# A minibinder against an RRM domain-containing protein from Helobdella robusta

## The starting design and its site

The starting design was a helical minibinder of 73 residues, directed at an RRM domain-containing protein from the leech Helobdella robusta. All structures and binding effects described here were inferred by computation, not observed.

Target sequence: EVDGRSIWVGNVDYGATLKGMNKHFEQCGLIKSTKILRDKYSGKPKGFAYIEFLDVVSIKLALKLNESLFCGRQIKVTAKRTNIHGLSTTDRKPRGRGIRSRG

Starting binder sequence: SNPSPSDITFAEALDFLRRYSPRMRDTLDEIERAAAAGDRARARALLRALYARFGHKPAFRFVLRELIKLASQ

Structure prediction before any mutation:
């Protein structure tokens, strides 16, 4: 199950790179893909990313990196919810609107 | 306050290593037997030997550290 092997990473600094994200999380296991989400109209980062691992156990290790420092910010790490129940994704508006890092 | 489902268990960490490093399998089996026998010092020594040999690989370093921590409880 692809969605069962992914995490969300929130509070991601706009300067974060795919290479930096991968380096931070590869200690949790083999990474299949990393996606930093951007607004499709403005191109600006949304402040979060998805990382998919090859193994579901890597999720448990990645959750231990919740609130770790990455690019000068304490990131949020949670397990990505599976789309089996996920009718809540009717819109592309992520919860990142509540991040106070823009101050 | 309670252990969460997100906490990795000793068994899960061993199974993870078995899936991604067949070369560790014999040592992991011995570690599991030592732990089941209550010989945590032996389990820990074998885990440290795995760490010395395989800890250069990022994918194994963190889980081996977690195993050593769990074997010390």
């Amino acid at each position: 199950e692809v969605d069962g092997r992914s995490i969300w990473v929130g509070n991601v600094d706009y300067g974060a790179t795919l290479k930096g994200m991968n380096k931070h999380f590869e200690q949790c296991g083999l990474i299949k893909s990393t996606k930093i989400l951007r607004d499709k109209y403005s191109g600006k980062p949304k402040g979060f990313a998805y990382i998919e691992f090859l193994d579901v156990v890597s999720i448990k290790l990645a959750l231990k990196l919740n609130e770790s420092l990455f690019c000068g910010r304490q990131i949020k790490v949670t397990a990505k919810r599976t789309n089996i129940h996920g009718l809540s994704t009717t819109d592309r508006k992520p919860r990142g609107r509540g991040i106070r890092s823009r101050g | 306050s309670n252990p969460s489902p997100s906490d990795i268990t000793f068994a899960e960490a061993l199974d993870f290593l078995r899936r991604y490093s067949p070369r560790m399998r014999d040592t992991l089996d011995e570690i599991e037997r030592a732990a089941a026998a209550g010989d945590r010092a032996r389990a820990r020594a074998l885990l440290r030997a795995l760490y010395a040999r395989f800890g250069h690989k990022p994918a194994f370093r963190f889980v081996l550290r977690e195993l050593i921590k769990l074997a010390s409880q």

The binder's N-terminal loop placed Ile8 against target Val57, Lys60 and Leu61. From its helix 1, Glu12 paired with target Lys60, while Phe16, Arg19 and Tyr20 gathered around target Asp55. Its helix 4 set Phe62 between target helices and Glu66 against target Lys64. Each variant was made from, and compared with, the best design so far, called the incumbent.

## The main contacts of helices 1 and 4

The p.Glu12Trp change was predicted to hurt binding severely. Glu12 had packed against target Lys60 and formed a salt bridge with it, whereas the variant could not be placed reliably on the target. A bulky, uncharged indole was presumably a poor partner for that lysine.

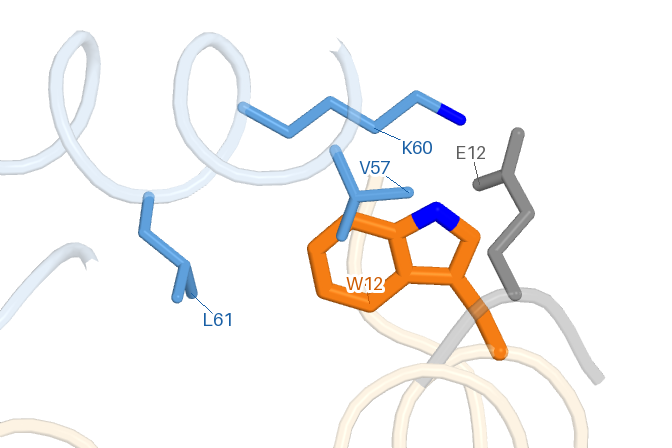
The p.Glu12Trp swap near target Val57, Lys60 and Leu61, with the old side chain gray, the new one orange and target residues blue. Throughout, dashed lines are the polar contacts of just the one model drawn; the text goes by what most predictions agree on, which may be fewer bonds.

Modelling suggested that p.Phe62Tyr might leave the binder far less potent than the incumbent. Phe62 had nestled among target Gln27, Cys28, Leu61 and Lys64, but with tyrosine no dependable arrangement emerged. This largely nonpolar pocket may have lacked room, or a hydrogen-bond partner, for the added hydroxyl.

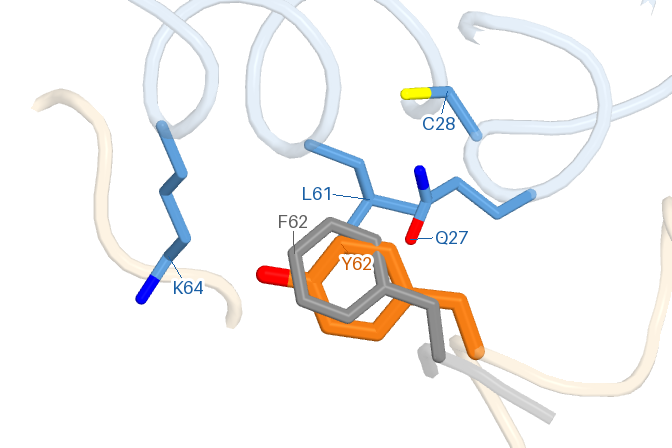
The p.Phe62Tyr swap amid target Gln27, Cys28, Leu61 and Lys64.

In the p.Phe16Met variant, the computed interaction was weakened. Phe16 had rested on target Asp55 and Val57; methionine kept Val57 but exchanged Asp55 for Leu61. Binder Tyr20 lost its hydrogen bond to target Asp55, and binder Glu12 and Phe62 each lost some packing, suggesting that the flat ring had steadied its neighbours.

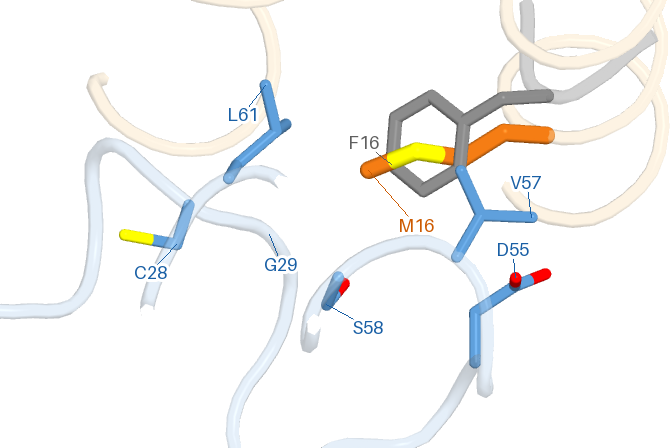
The p.Phe16Met swap beside target Asp55, Val57 and Leu61.

Per the model, p.Glu66Gln probably impaired recognition of the target. Glu66 had both packed on and formed a salt bridge with target Lys64, whereas the similarly sized but neutral glutamine only grazed Leu61 and Lys64. Binder Asp7 took up a salt bridge with that lysine, apparently without making good the loss.

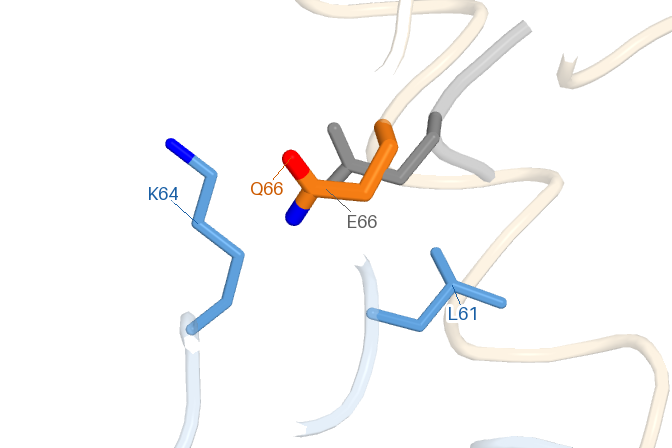
The p.Glu66Gln swap near target Leu61 and Lys64.

With p.Arg19Ile and p.Glu66Thr together, predicted binding appeared greatly diminished. The swaps removed the charges that had paired with target Asp55 and Lys64, respectively, and no credible complex was obtained. Their separate costs could not be resolved.

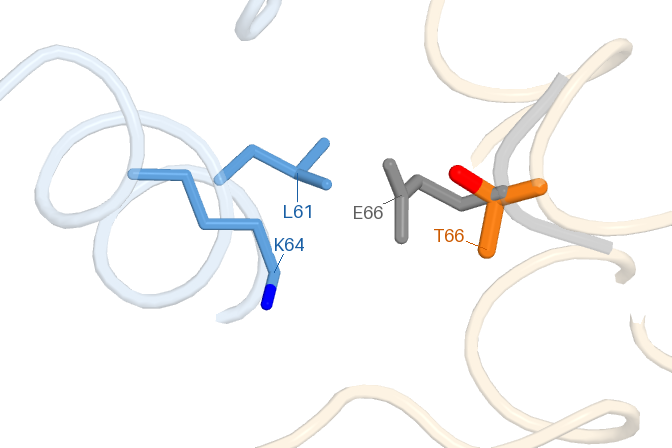
The p.Glu66Thr swap near target Leu61 and Lys64.

For p.Ala59Gln, the computed verdict was an improved binder, and it became the incumbent. Ala59 had packed on target Gly29, while the longer, polar glutamine merely brushed Glu26 and Gln27. These contacts did not explain the gain.

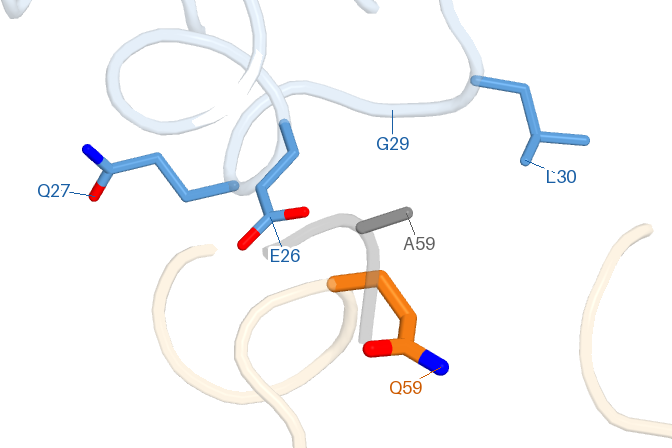
The p.Ala59Gln swap by target Glu26, Gln27, Gly29 and Leu30.

The p.Phe16Ile change was expected to hurt binding badly. The ring's packing on target Asp55 and Val57 gave way to an uncertain placement of the whole binder. As methionine had also fallen short, this spot seemed to need aromatic shape as well as hydrophobicity.

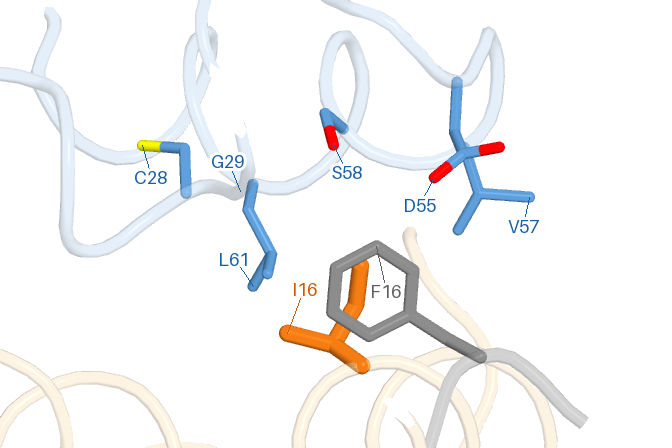
The p.Phe16Ile swap beside target Asp55, Val57 and Leu61.

Together, p.Arg19Asp and p.Val63Lys were predicted to render the binder much less potent, and no reliable complex resulted. The first replaced the salt bridge to target Asp55 with a like charge; the second put a charge where valine had lightly touched target Leu61. Either could have been responsible.

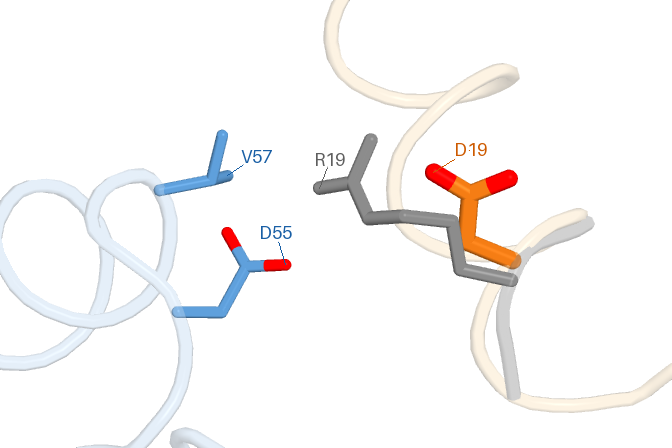
The p.Arg19Asp swap near target Asp55 and Val57, with the variant superposed on the earlier design's pose.

## The rim of the interface and the N-terminal loop

In the p.Arg61Glu variant, the modelled interaction was strengthened, and the swap was carried forward. Neither residue at this helix 4 position made lasting contact with the target. A more negative binder may have suited the positively charged target, although no direct contact accounted for the result.

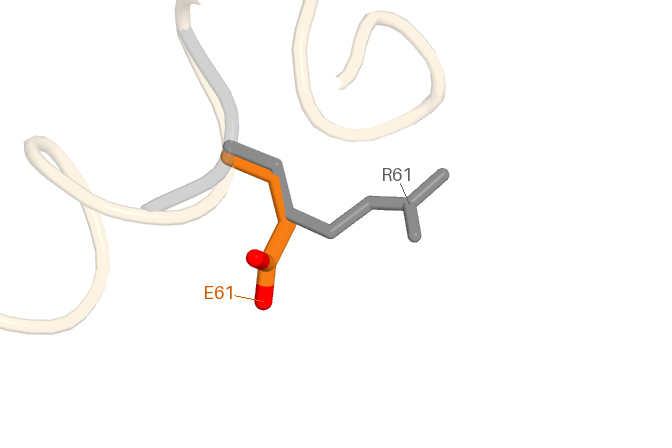
The p.Arg61Glu swap, with no target residue near enough to draw.

According to the model, p.Ile8Val with p.Glu66Ala probably impaired recognition severely. Valine shortened the side chain that had covered target Val57, Lys60 and Leu61, and alanine removed the charge facing target Lys64. The binder's placement became uncertain, and neither swap could be singled out.

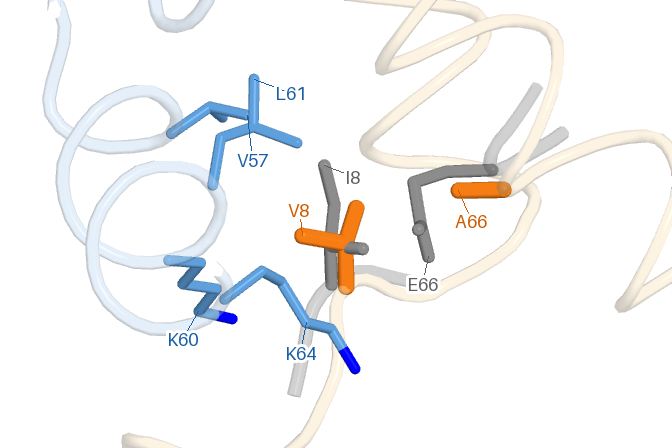
The p.Ile8Val and p.Glu66Ala swaps near target Val57, Lys60, Leu61 and Lys64.

In the presence of p.Arg19His and p.Gln59Phe, computed binding appeared sharply diminished. Histidine made no persistent contact in place of the salt bridge to target Asp55. Phenylalanine lay on target Gln27, Cys28 and Gly29, more fully engaged than glutamine had been, but binder Pro58 came off target Glu26. The added packing apparently could not offset the losses.

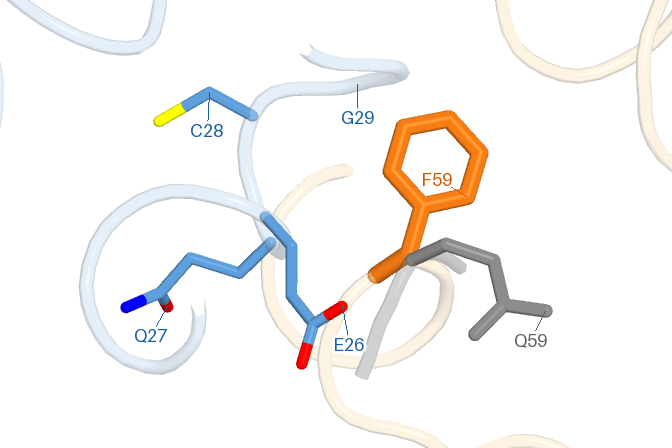
The p.Gln59Phe swap by target Glu26, Gln27, Cys28 and Gly29.

The predicted verdict on p.Ser6Ala was a roughly equivalent binder, so the incumbent stayed. Serine and alanine both just skimmed target Lys60 and Leu63, suggesting that the hydroxyl contributed little.

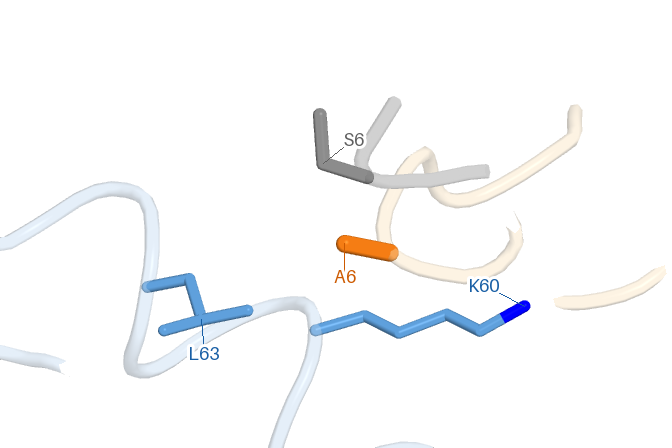
The p.Ser6Ala swap near target Lys60 and Leu63.

## The helix 4 pocket, its surroundings and helix 2

The combined p.Ala13Gly and p.Phe62Met change was predicted to help binding, and both swaps entered the incumbent. Binder position 13 had no stable target contact before or after. Met62 gave up the ring's contact with target Cys28, kept Gln27, Leu61, Lys64 and Leu65, and added a backbone-to-backbone hydrogen bond with Gln27. A flexible, nonpolar chain may have let the helix settle closer, though neither swap was tested alone.

The rest of the interface shifted too. Binder Ser6, Asp7 and Gln59 engaged target Leu63, Lys64 and Gly29, respectively. Meanwhile, binder Pro5 lost its backbone hydrogen bond to target Lys60, and binder Ile8 and Glu12 shed some packing.

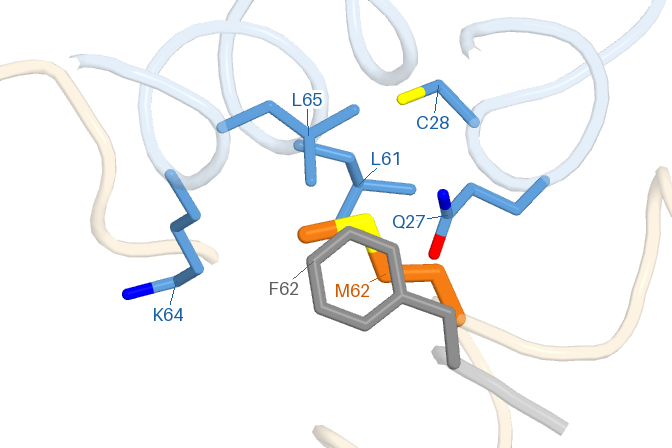
The p.Phe62Met swap amid target Gln27, Cys28, Leu61, Lys64 and Leu65.

Modelling indicated that p.Ser6Asn with p.Ile31Val might make the binder less potent. Ser6 had by then come to lie on target Leu63 and Lys64, whereas asparagine only glanced off Lys64. Binder position 31, in helix 2, stayed clear of the target, so any effect there was presumably indirect.

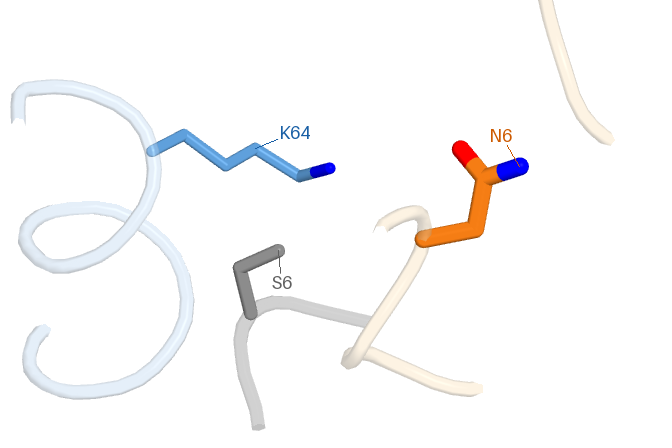
The p.Ser6Asn swap near target Lys64, with the old binder superposed on the new pose.

In the variant carrying p.Asn2Pro and p.Ser6Asn, the predicted interaction was essentially preserved, and neither swap was kept. Binder position 2 remained off the interface, while Asn6 held on to target Leu63 but not Lys64.

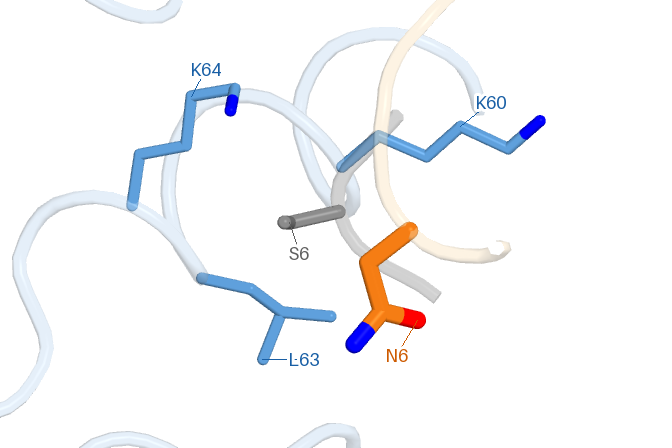
The p.Ser6Asn swap near target Lys60, Leu63 and Lys64.

Per the model, p.Asp26Pro with p.Ile31Val probably impaired recognition. Neither helix 2 position touched the target consistently, before or after, so contacts offered no explanation. Proline can disrupt a helix and valine fills less space than isoleucine, so the binder's own fold may have suffered.

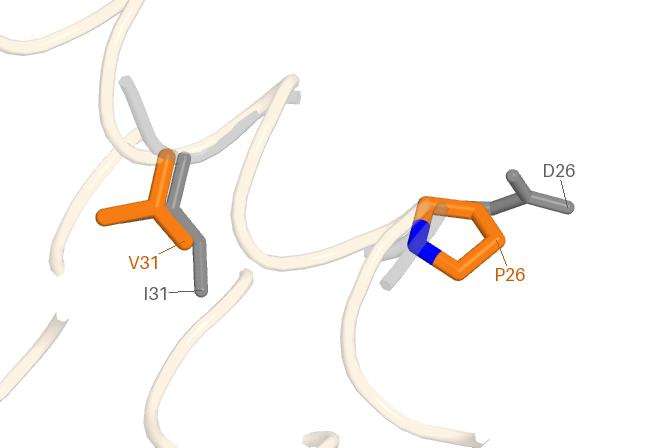
The p.Asp26Pro and p.Ile31Val swaps, with no target residue near enough to draw.

With p.Ser6Asn alone, modelled binding appeared about the same, and serine was retained. Asparagine again kept target Leu63 and gave up Lys64, and binder Lys69 came close to that like-charged lysine. This tolerance pointed to p.Ile31Val as the likelier liability in their earlier pairing.

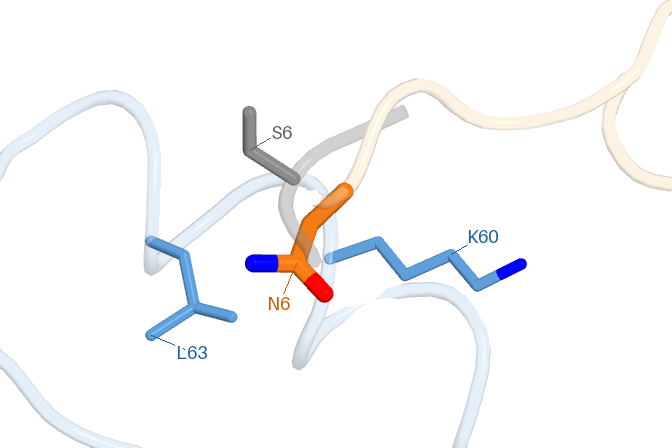
The p.Ser6Asn swap near target Lys60 and Leu63, with the old binder superposed on the new pose.

For p.Glu66Phe, the computed verdict was a heavily impaired binder. The ring still lay against target Lys64 but could form no salt bridge, and binder Met62 lost its backbone hydrogen bond to target Gln27. As with glutamine, the missing negative charge was a likely cause.

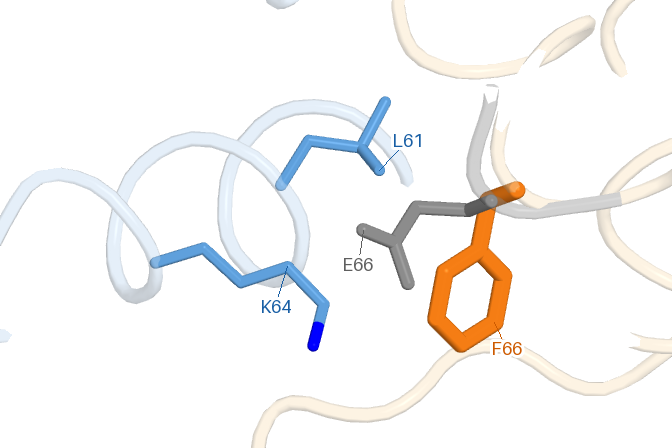
The p.Glu66Phe swap near target Leu61 and Lys64.

The joint p.Arg19Ile and p.Met62Arg change was predicted to hurt binding greatly, and it yielded no trustworthy complex. It removed the partner of target Asp55 and brought a positive charge to the pocket where methionine had met target Leu61, Lys64 and Leu65. Both were plausible costs.

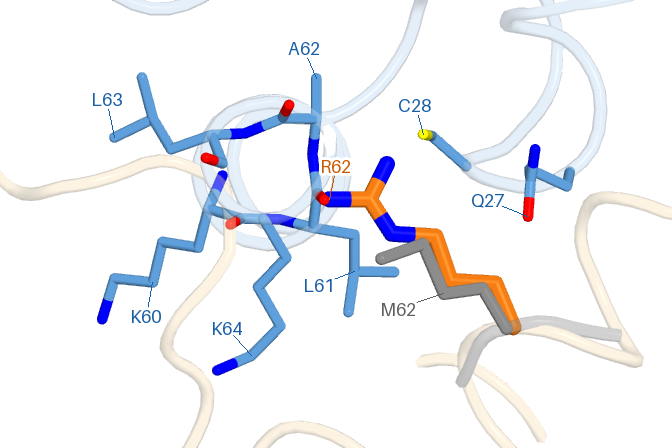
The p.Met62Arg swap near target Gln27, Leu61 and Lys64, with the variant superposed on the earlier design's pose.

## The final design and the target's preferences

The best design carried p.Ala13Gly, p.Ala59Gln, p.Arg61Glu and p.Phe62Met, and was predicted to bind far better than the starting one. In its confidently modelled interface, binder Gln59 lay on target Gly29 and Leu30, and binder Arg65 formed a hydrogen bond with target Gln27.

Final binder sequence: SNPSPSDITFAEGLDFLRRYSPRMRDTLDEIERAAAAGDRARARALLRALYARFGHKPQFEMVLRELIKLASQ

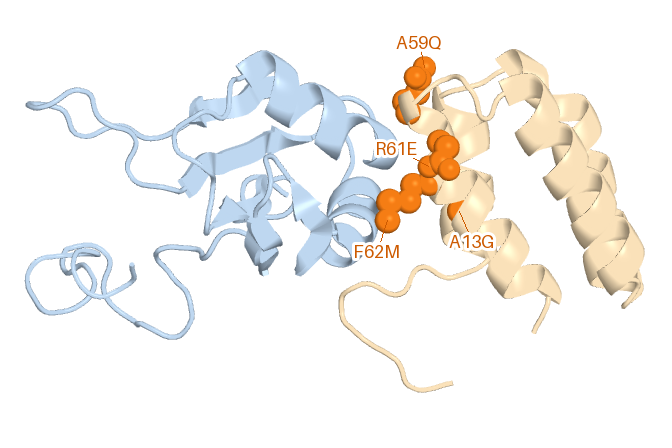
The whole final complex, with the target pale blue, the binder pale orange and side chains that differ from the start as orange spheres.

The predictions favored nonpolar packing ringed by complementary charges. On the binder, they favored phenylalanine at position 16 over target Val57, and a nonpolar residue at 62 against target Leu61 and Leu65, with methionine doing best when accompanied by Gly13. Binder Ile8 completed the cover of target Leu61.

Around these, the predictions favored glutamate at binder positions 12 and 66, facing target Lys60 and Lys64. Binder Arg19 and Tyr20 held target Asp55; every variant lacking that arginine fared much worse, though each carried a second swap. At the binder's rim, Gln59 and Glu61 were preferred, while position 6 tolerated alanine or asparagine.

The predictions argued against neutralizing the binder's salt bridges, replacing its Phe16 with methionine or isoleucine, adding a ring hydroxyl at its position 62 and, more tentatively, trimming its Ile31.